The target is the double-stranded RNA-binding (DRBM) domain of ribonuclease 3 from Coxiella burnetii.

Target sequence: DAKSLLQEWLQARRLPLPTYEVKITGEAHAQTFTVNCYVKGLPHKTEGVNTTRRRAEQIAAKRFLELLDD

Starting minibinder: MITVDVKGYELEFKPTDSLADIAEALRKVVNELMGLPNYPGGADAFIVYNENTDERTIEFYDPDDDVVLLLKLEEDEEKGTLTIIKKDEAINQ

A model of the two together, with the target as the first chain:
Amino acid sequence: DAKSLLQEWLQARRLPLPTYEVKITGEAHAQTFTVNCYVKGLPHKTEGVNTTRRRAEQIAAKRFLELLDD
Amino acid sequence: MITVDVKGYELEFKPTDSLADIAEALRKVVNELMGLPNYPGGADAFIVYNENTDERTIEFYDPDDDVVLLLKLEEDEEKGTLTIIKKDEAINQ
């Protein structure tokens, strides 16, 4: 999965692991999870939004990986 | 100065330390206490803000996605410092 791939990419380069910040909004039965993913020392910050924390994390991590493939 | 004690592991953080650094340091302590590796298969740490409750927490999940450590934070706006106002532990029990 994207989180695991990002973690491996960073470890191979001796960089810190990603930080995931989670913002929870909306009512109890319709919550939205906004996850921001960034790495200390890299300029990128990406965002994933979903109705579950796990899916939002994967979206944020996948977007981060896509920036690194360039 | 922020001091966090988890099952006898005492960590001290400067007011200038980021929440990300604090979370990572504590994640490693959680892994050590639970006998988990740091990578892969270890605990996850999340810096969480719940807009509905206006609560800020750092939450630590084991590989089975169960919360094993939760720190509820309060910011002292006058001093610019963070204080742990509640700690819930489920480590090793």

Every structure and outcome here comes from computational prediction, not from an experiment.

The first mutant carries E10T, A20T, N38D and Y39E. In the starting binder, Tyr39 rests against target Gln7, Gln11 and Leu17, Ala20 meets target Thr19, Asn38 grazes target Gln7, and Glu10 makes no lasting contact. The mutant is a far poorer predicted binder and cannot be placed reliably on the target. Putting a charge where a ring covered target Leu17 may contribute, but the mutations are not tested separately.

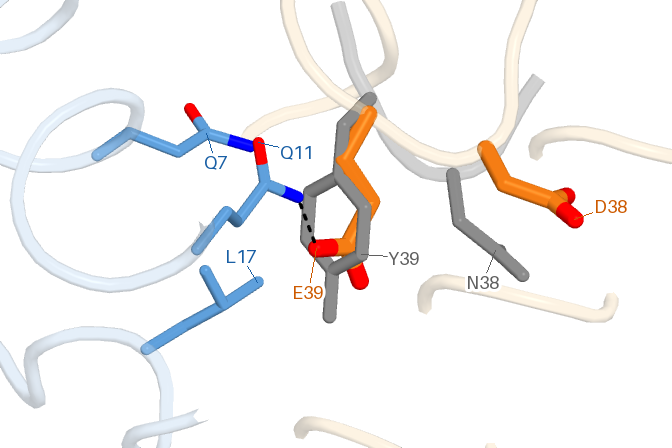
Y39E and N38D near target Gln7, Gln11 and Leu17, with old side chains in gray, new ones in orange and target residues in blue. Here and below, any dashes link polar atoms that lie close in one sampled model; a bond that most other predictions lack is treated as absent in the text.

Again from the start come E24Q, D44L, F46I and Y61N. On binder strand 3, Asp44 forms a salt bridge with target Lys3, and Phe46 sits among target Tyr20, Val22, Arg53 and Glu57. Binder Glu24 and Tyr61 only brush target Leu17 and Arg53, respectively. Predicted binding is about the same, so the start remains the working design. The binder shifts, Ile46 keeps only target Tyr20, and the bridges from binder positions 21 and 44 disappear. New ones, from binder Glu59 to target Arg53 and binder Asp65 to target Lys3, may compensate.

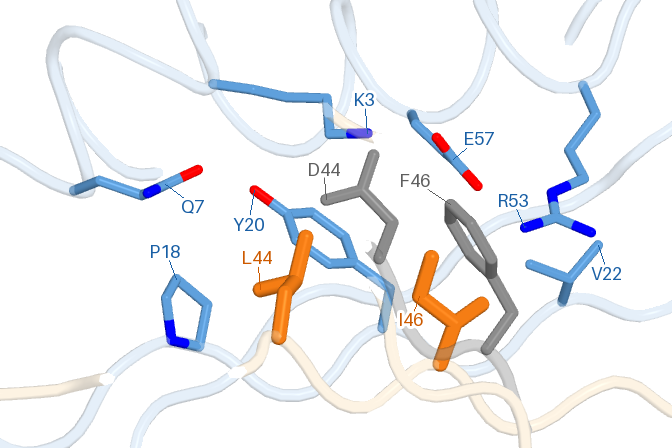
F46I and D44L with target Lys3, Tyr20, Val22, Arg53 and Glu57.

E24H and F46Y revisit two of those sites, the helix residue skimming target Leu17 and the ring seated by target Tyr20 and Val22. The calculation favors this mutant, and it becomes the working design. Binder His24 lies against target Leu17 and hydrogen-bonds to target Thr19. Binder Tyr46 preserves the ring's contacts while adding hydrogen bonds to target Lys3 and Glu57. Tyrosine plausibly suits a site that is partly hydrophobic and partly charged, though either mutation could supply the gain.

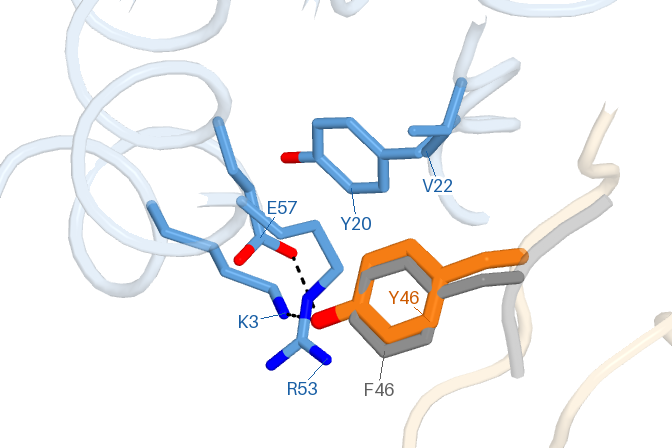
F46Y among target Lys3, Tyr20, Val22, Arg53 and Glu57.

D21P and R27A alter the binder's helix, where Asp21 pairs with target Lys40 and Arg27 lightly contacts target Leu17. This mutant is predicted to bind much more weakly. Neither new residue holds on to the target, although binder His24 gains a hydrogen bond to the backbone of target Pro18. The lost salt bridge is a plausible cost, and proline may also disturb the helix.

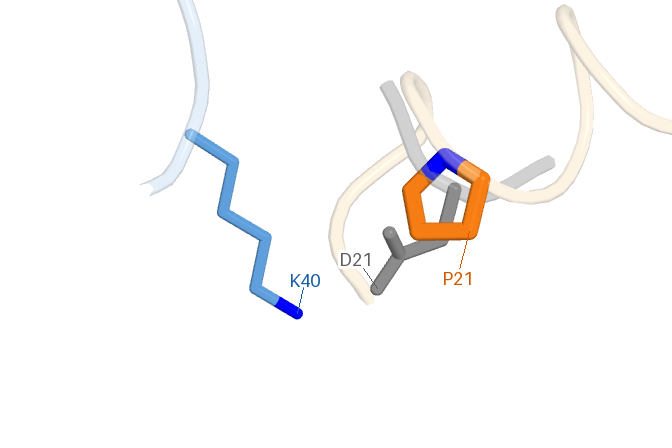
D21P beside target Lys40.

The next mutant combines D21W, H24V, V48E and D65E. Binder Asp21 bridges to target Lys40, His24 engages target Leu17 and Thr19, Val48 covers target Val22 and Ile24, and Asp65 pairs with target Arg53 and Arg54. The combination is strongly disfavored by the calculation, and no dependable complex emerges. A carboxylate facing two hydrophobic side chains is probably costly, as is removing polar contacts from the helix.

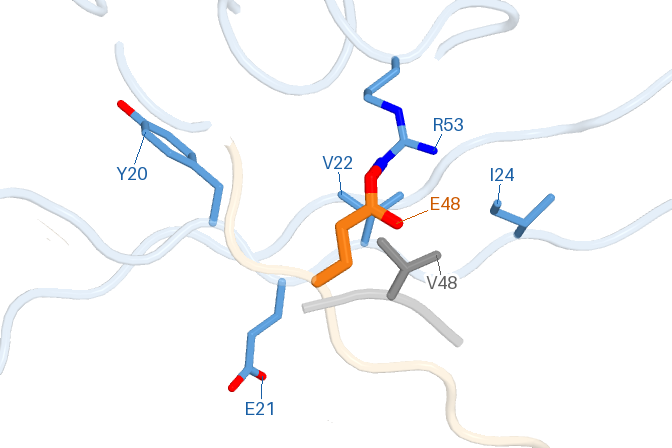
V48E near target Val22, Ile24 and Arg53.

N38F, P40Q, D44Y and V48Y follow. Binder Asn38 and Pro40 skim target Leu17 and Gln7, respectively. Binder Asp44 pairs with target Lys3 while lying near the like-charged target Glu57, and binder Val48 contacts target Val22 and Ile24. The result is a much poorer predicted binder. Binder Tyr44 spreads over target Lys3, Leu17, Pro18 and Tyr20, and Tyr48 trades target Ile24 for Arg53. The binder moves, pulling its Ala20 and His24 off target Thr19. The larger rings may make their new contacts at the expense of the overall fit.

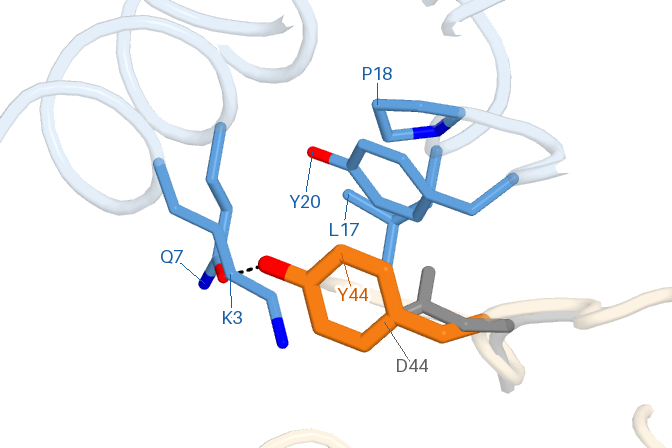
D44Y near target Lys3, Gln7, Leu17, Pro18 and Tyr20, with the old binder laid onto the new pose.

D44V removes the binder's charged partner for target Lys3, and N52E replaces a loop residue that hydrogen-bonds to the backbone of target Gly26. The calculation finds little difference, and neither mutation is kept. Binder Val44 now meets target Leu17 and Tyr20, while Glu52 simply leans on target Gly26. As the binder shifts, a new backbone hydrogen bond between its Ala45 and target Tyr20 may offset lost helix contacts.

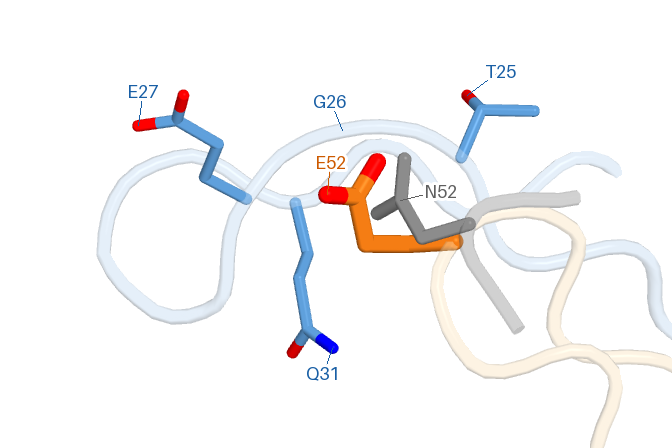
N52E beside target Thr25, Gly26, Glu27 and Gln31.

L33V, Y39G, V48I and L73I come together. Binder Tyr39 lies over target Gln7, Gln11 and Leu17, hydrogen-bonding to the Gln7 backbone, and binder Val48 faces target Val22 and Ile24. Neither leucine has a steady target partner. The mutant is predicted to bind more tightly, and all four mutations enter the working design. Binder Gly39 retains only glancing contacts and Ala20 loses its hold on target Thr19, while Ile48 keeps both partners. Isoleucine may fill that hydrophobic patch better, though its effect is not isolated. The ring at binder position 39 is evidently dispensable in this setting.

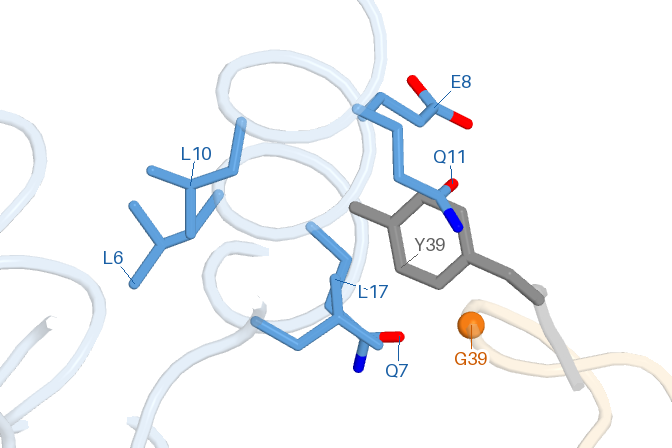
Y39G near target Gln7, Gln11 and Leu17.

Next are H24Y, P40N, Y49M and N50L. Binder His24 contacts target Leu17 and Thr19, Pro40 meets target Gln7, and Asn50 meets target Ile24. Binder Tyr49 pairs its backbone with target Val22 and Ile24 and lies along target Lys23. Predicted binding is far weaker, with no trustworthy placement of the binder. Methionine can still form backbone hydrogen bonds, so lost side-chain interactions, such as those of the histidine or tyrosine, are likelier causes.

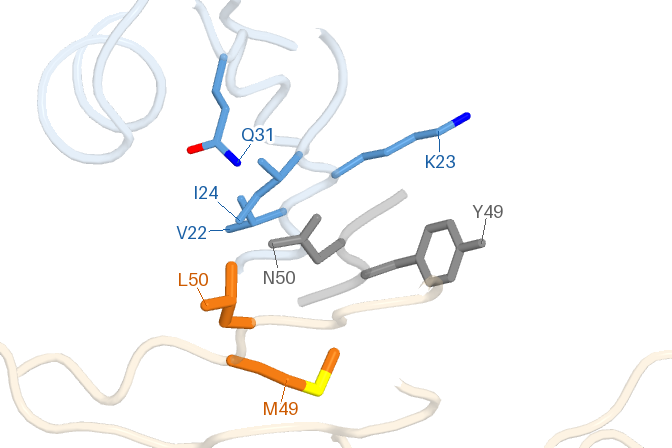
Y49M and N50L by target Val22, Lys23, Ile24 and Gln31, with the mutant laid onto the earlier pose.

N52A removes the side chain that bonds to the backbone of target Gly26, and E59Q changes a binder residue with no regular target contact. Predicted binding is essentially unchanged, and the working design stays. Binder Ala52 only brushes target Ile24 and Gly26. As with N52E, the hydrogen bond seems worth little, perhaps because water readily replaces it.

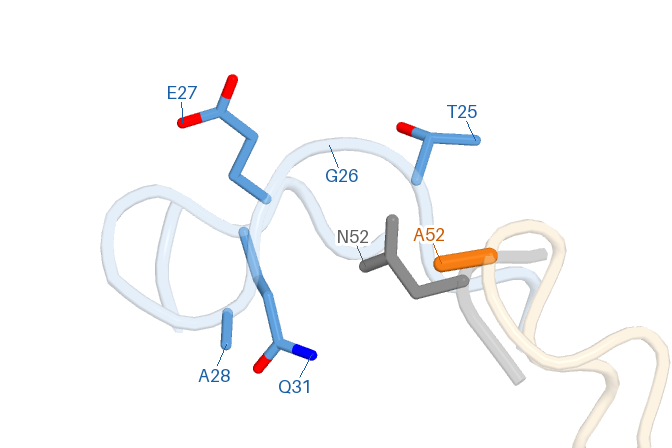
N52A beside target Thr25, Gly26, Glu27 and Ala28.

H24E, Y46F and I48V restore three starting residues, with E77K added outside the contact surface. Binder His24 bonds to target Thr19, Tyr46 at this stage bonds to target Lys3, Arg53 and Glu57, and Ile48 covers target Val22 and Ile24. The calculation heavily disfavors this mutant. Binder Phe46 and Val48 keep the same packing partners, but the hydroxyl's hydrogen bonds vanish and Glu24 disengages. This supports the value of the three replaced residues as a group, without ranking them.

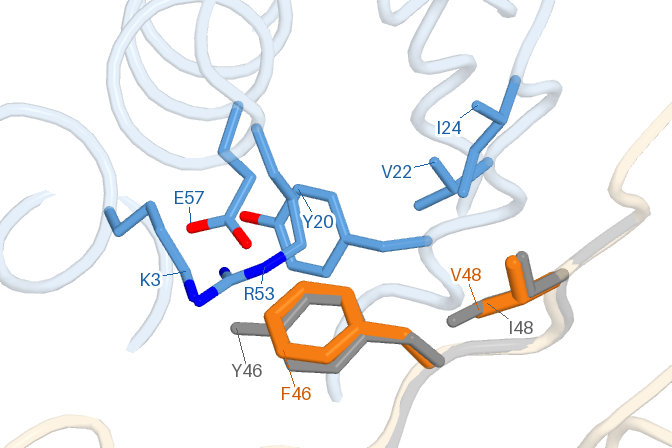
Y46F and I48V with target Lys3, Tyr20, Val22, Ile24, Arg53 and Glu57.

Another mutant carries D21T, N38R, D44M and E51F. Binder Asp21 and Asp44 pair with target Lys40 and Lys3, respectively, and Asn38 bonds through its backbone to target Gln11. Binder Glu51 pairs with the backbone of target Ile24 and touches target Thr25. This is a far poorer predicted binder. Both salt bridges go, binder Phe51 settles on target Lys23, and a shift separates binder Tyr46 from target Val22. Removing three acids and adding an arginine probably weakens attraction to this lysine-bearing face.

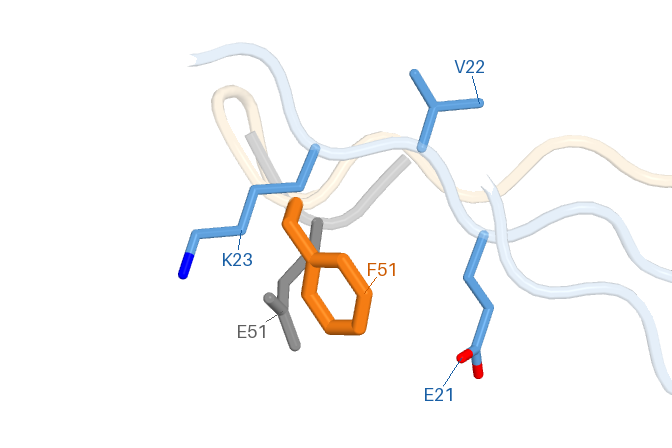
E51F near target Glu21, Val22 and Lys23, with the old binder laid onto the new pose.

A20T, Y49F, E51L and Y61E are tried next. Binder Tyr49 and Glu51 run alongside target Val22 through Thr25, whereas Ala20 grazes target Thr19 and Tyr38, and Tyr61 grazes target Arg53. The mutant is expected to bind much more weakly. Its position on the target is too uncertain for contacts to explain the drop.

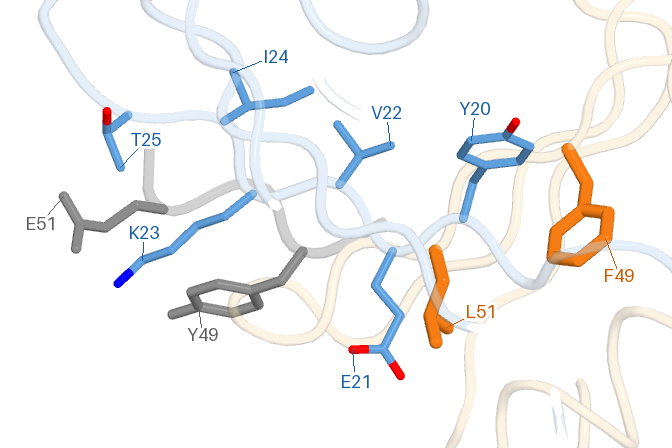
E51L and Y49F along target Tyr20 through Thr25, with the mutant laid onto the earlier pose.

Of T3V, R27Q, T57S and E89D, only one alters a contact residue: binder Arg27, which leans on target Leu17. The mutant is a better predicted binder and becomes the working design. Binder Gln27 scarcely reaches that leucine, and the other three sites remain without target partners. Binder Ala20 regains target Thr19, while His24 exchanges its contact with target Leu17 for a hydrogen bond to the backbone of target Pro18. The helix may sit better, but the contacts do not identify the responsible mutation.

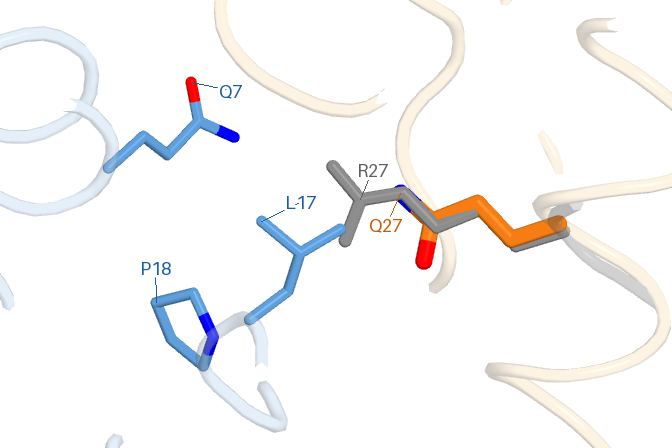
R27Q near target Gln7, Leu17 and Pro18.

G39E, A45Y, I84V and D88L are made on this background. Binder Gly39 lightly contacts target Gln7, Gln11 and Leu17, Ala45 skims target Tyr20, and the other two have no steady partners. Predicted binding weakens sharply. Binder Glu39 makes only marginal contacts, and although Tyr45 bonds to target Thr19, His24 loses its bond to target Pro18. The new ring may crowd the helix. Both mutants with glutamate at binder position 39 fare badly, though neither isolates it.

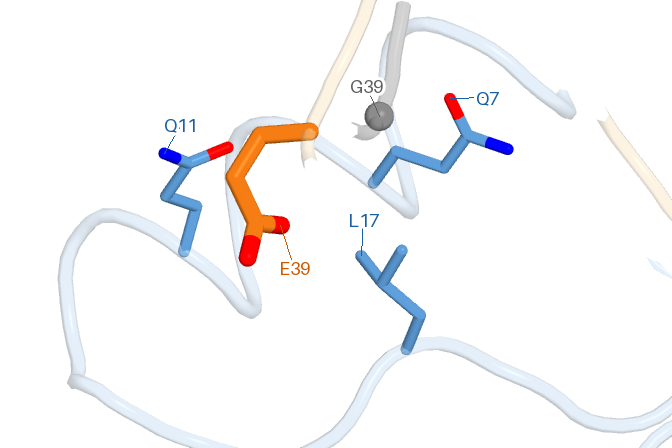
G39E near target Gln7, Gln11 and Leu17.

N50D changes a binder residue resting on target Ile24, and K72E reverses a charge outside the interface. The calculation has no clear preference, so neither is adopted. Binder Asp50 keeps the contact, probably because it is close to asparagine in shape. Binder Asp65 loses its bridge to target Arg54 without evident net cost.

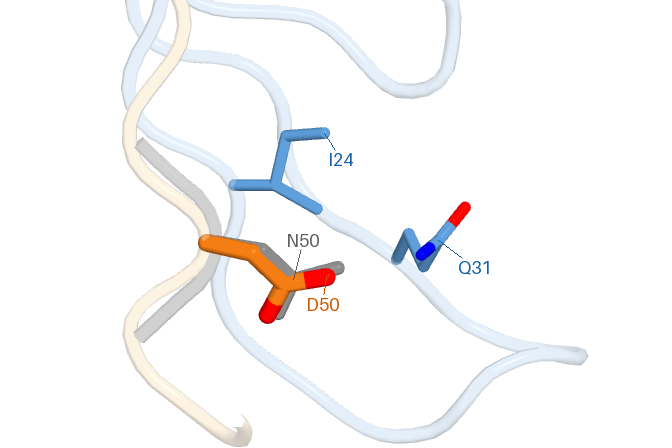
N50D beside target Ile24 and Gln31.

The following mutant has A20V, N38S, I47Y and Y49S. Binder Ala20 meets target Thr19, and Asn38 bonds to target Gln11. Binder Ile47 and Tyr49 pair with the target's strand backbone, their side chains touching target Glu21 and Lys23, respectively. The calculation strongly disfavors these changes. Backbone pairing survives, but binder Ser49 no longer covers target Lys23, Val20 and Ser38 make only faint contacts, and His24 loses target Pro18. Strand pairing alone appears insufficient without well-fitted side chains around it.

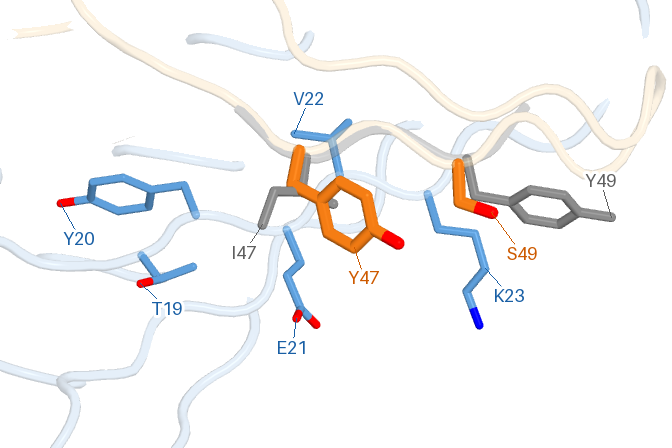
I47Y and Y49S along target Thr19 through Lys23.

S57T and Y61K both lie on binder strand 4, where Ser57 has no target partner and Tyr61 just reaches target Arg53. The mutant is predicted to bind far more weakly. It adopts a different pose, with neither new residue steadily touching the target. Because threonine at position 57 is present in earlier working designs, suspicion falls on the lysine, which might be repelled by target Arg53.

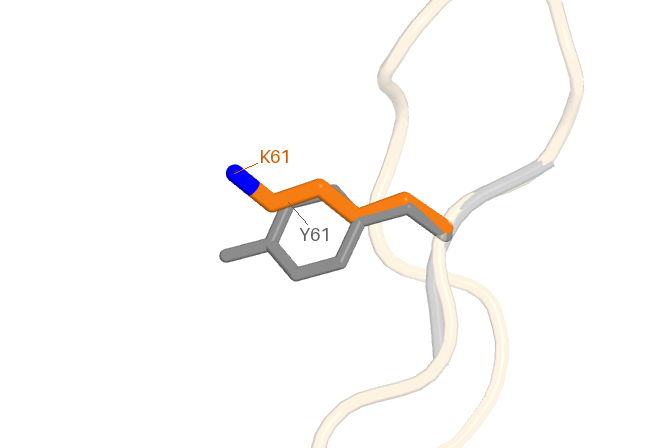
Y61K with the old binder laid onto the new pose and no target residue close enough to draw.

D21E, A45G, Y46F and D65P make up another mutant. Binder Asp21 bridges to target Lys40, Ala45 brushes target Tyr20, Tyr46 bonds to target Lys3, Arg53 and Glu57, and Asp65 pairs with target Arg53 and Arg54. A much poorer predicted binder results. The hydroxyl's bonds are gone, and binder Glu21 and Pro65 form no salt bridges. These combined polar losses probably explain the drop, and keeping the charge at binder position 21 does not preserve its contact here.

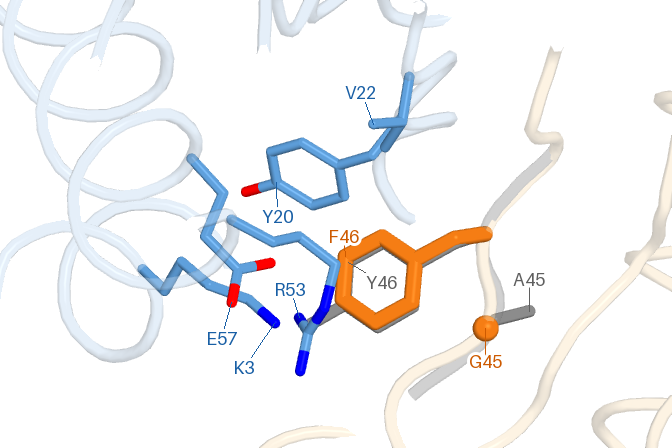
Y46F and A45G with target Lys3, Tyr20, Val22, Arg53 and Glu57.

The best design overall carries T3V, E24H, R27Q, L33V, Y39G, F46Y, V48I, T57S, L73I and E89D. It is a far better predicted binder than the start, and its interface is modelled with confidence.

Final sequence: MIVVDVKGYELEFKPTDSLADIAHALQKVVNEVMGLPNGPGGADAYIIYNENTDERSIEFYDPDDDVVLLLKIEEDEEKGTLTIIKKDDAINQ

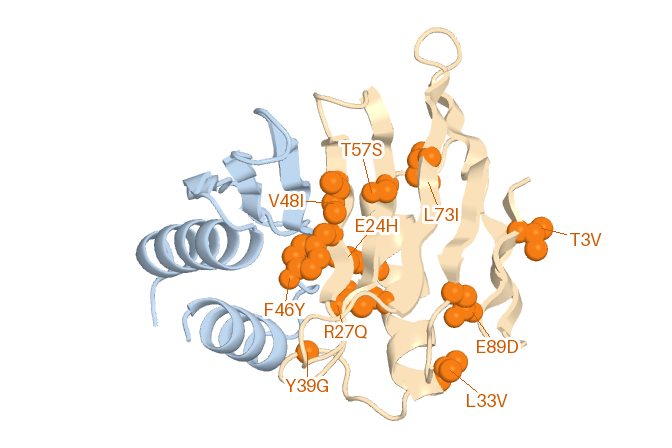
The final complex, with the target in pale blue, the binder in pale orange and side chains that differ from the start as orange spheres.

Against this target, the predictions favor a binder that extends the target's sheet, pairing the backbones of binder positions 47, 49 and 51 with target Tyr20, Val22 and Ile24. Along that binder strand they favor tyrosine at 46, whose ring fits against target Tyr20 and Val22 while its hydroxyl reaches target Lys3, Arg53 and Glu57. Isoleucine at 48 covers target Val22 and Ile24, and tyrosine at 49 lies along target Lys23. On the binder's helix, the favored arrangement has a small Ala20 and a hydrogen-bonding His24 by target Thr19. Acids complete the interface, with binder Asp21 facing target Lys40, Glu51 facing target Lys23, and Asp65 facing target Arg53 and Arg54. Binder Asp44, Asn50 and Asn52 each tolerate some substitutions.

The calculation disfavors mutants that replace binder Asp21, Tyr49 or Glu51, enlarge Ala20, or strip the hydroxyl from Tyr46. It also disfavors those that put glutamate at binder position 39, glutamate or tyrosine at 48, or a charge at 61. All of these changes come with other mutations, so each is a risk suggested by the predictions, with its individual cost unresolved.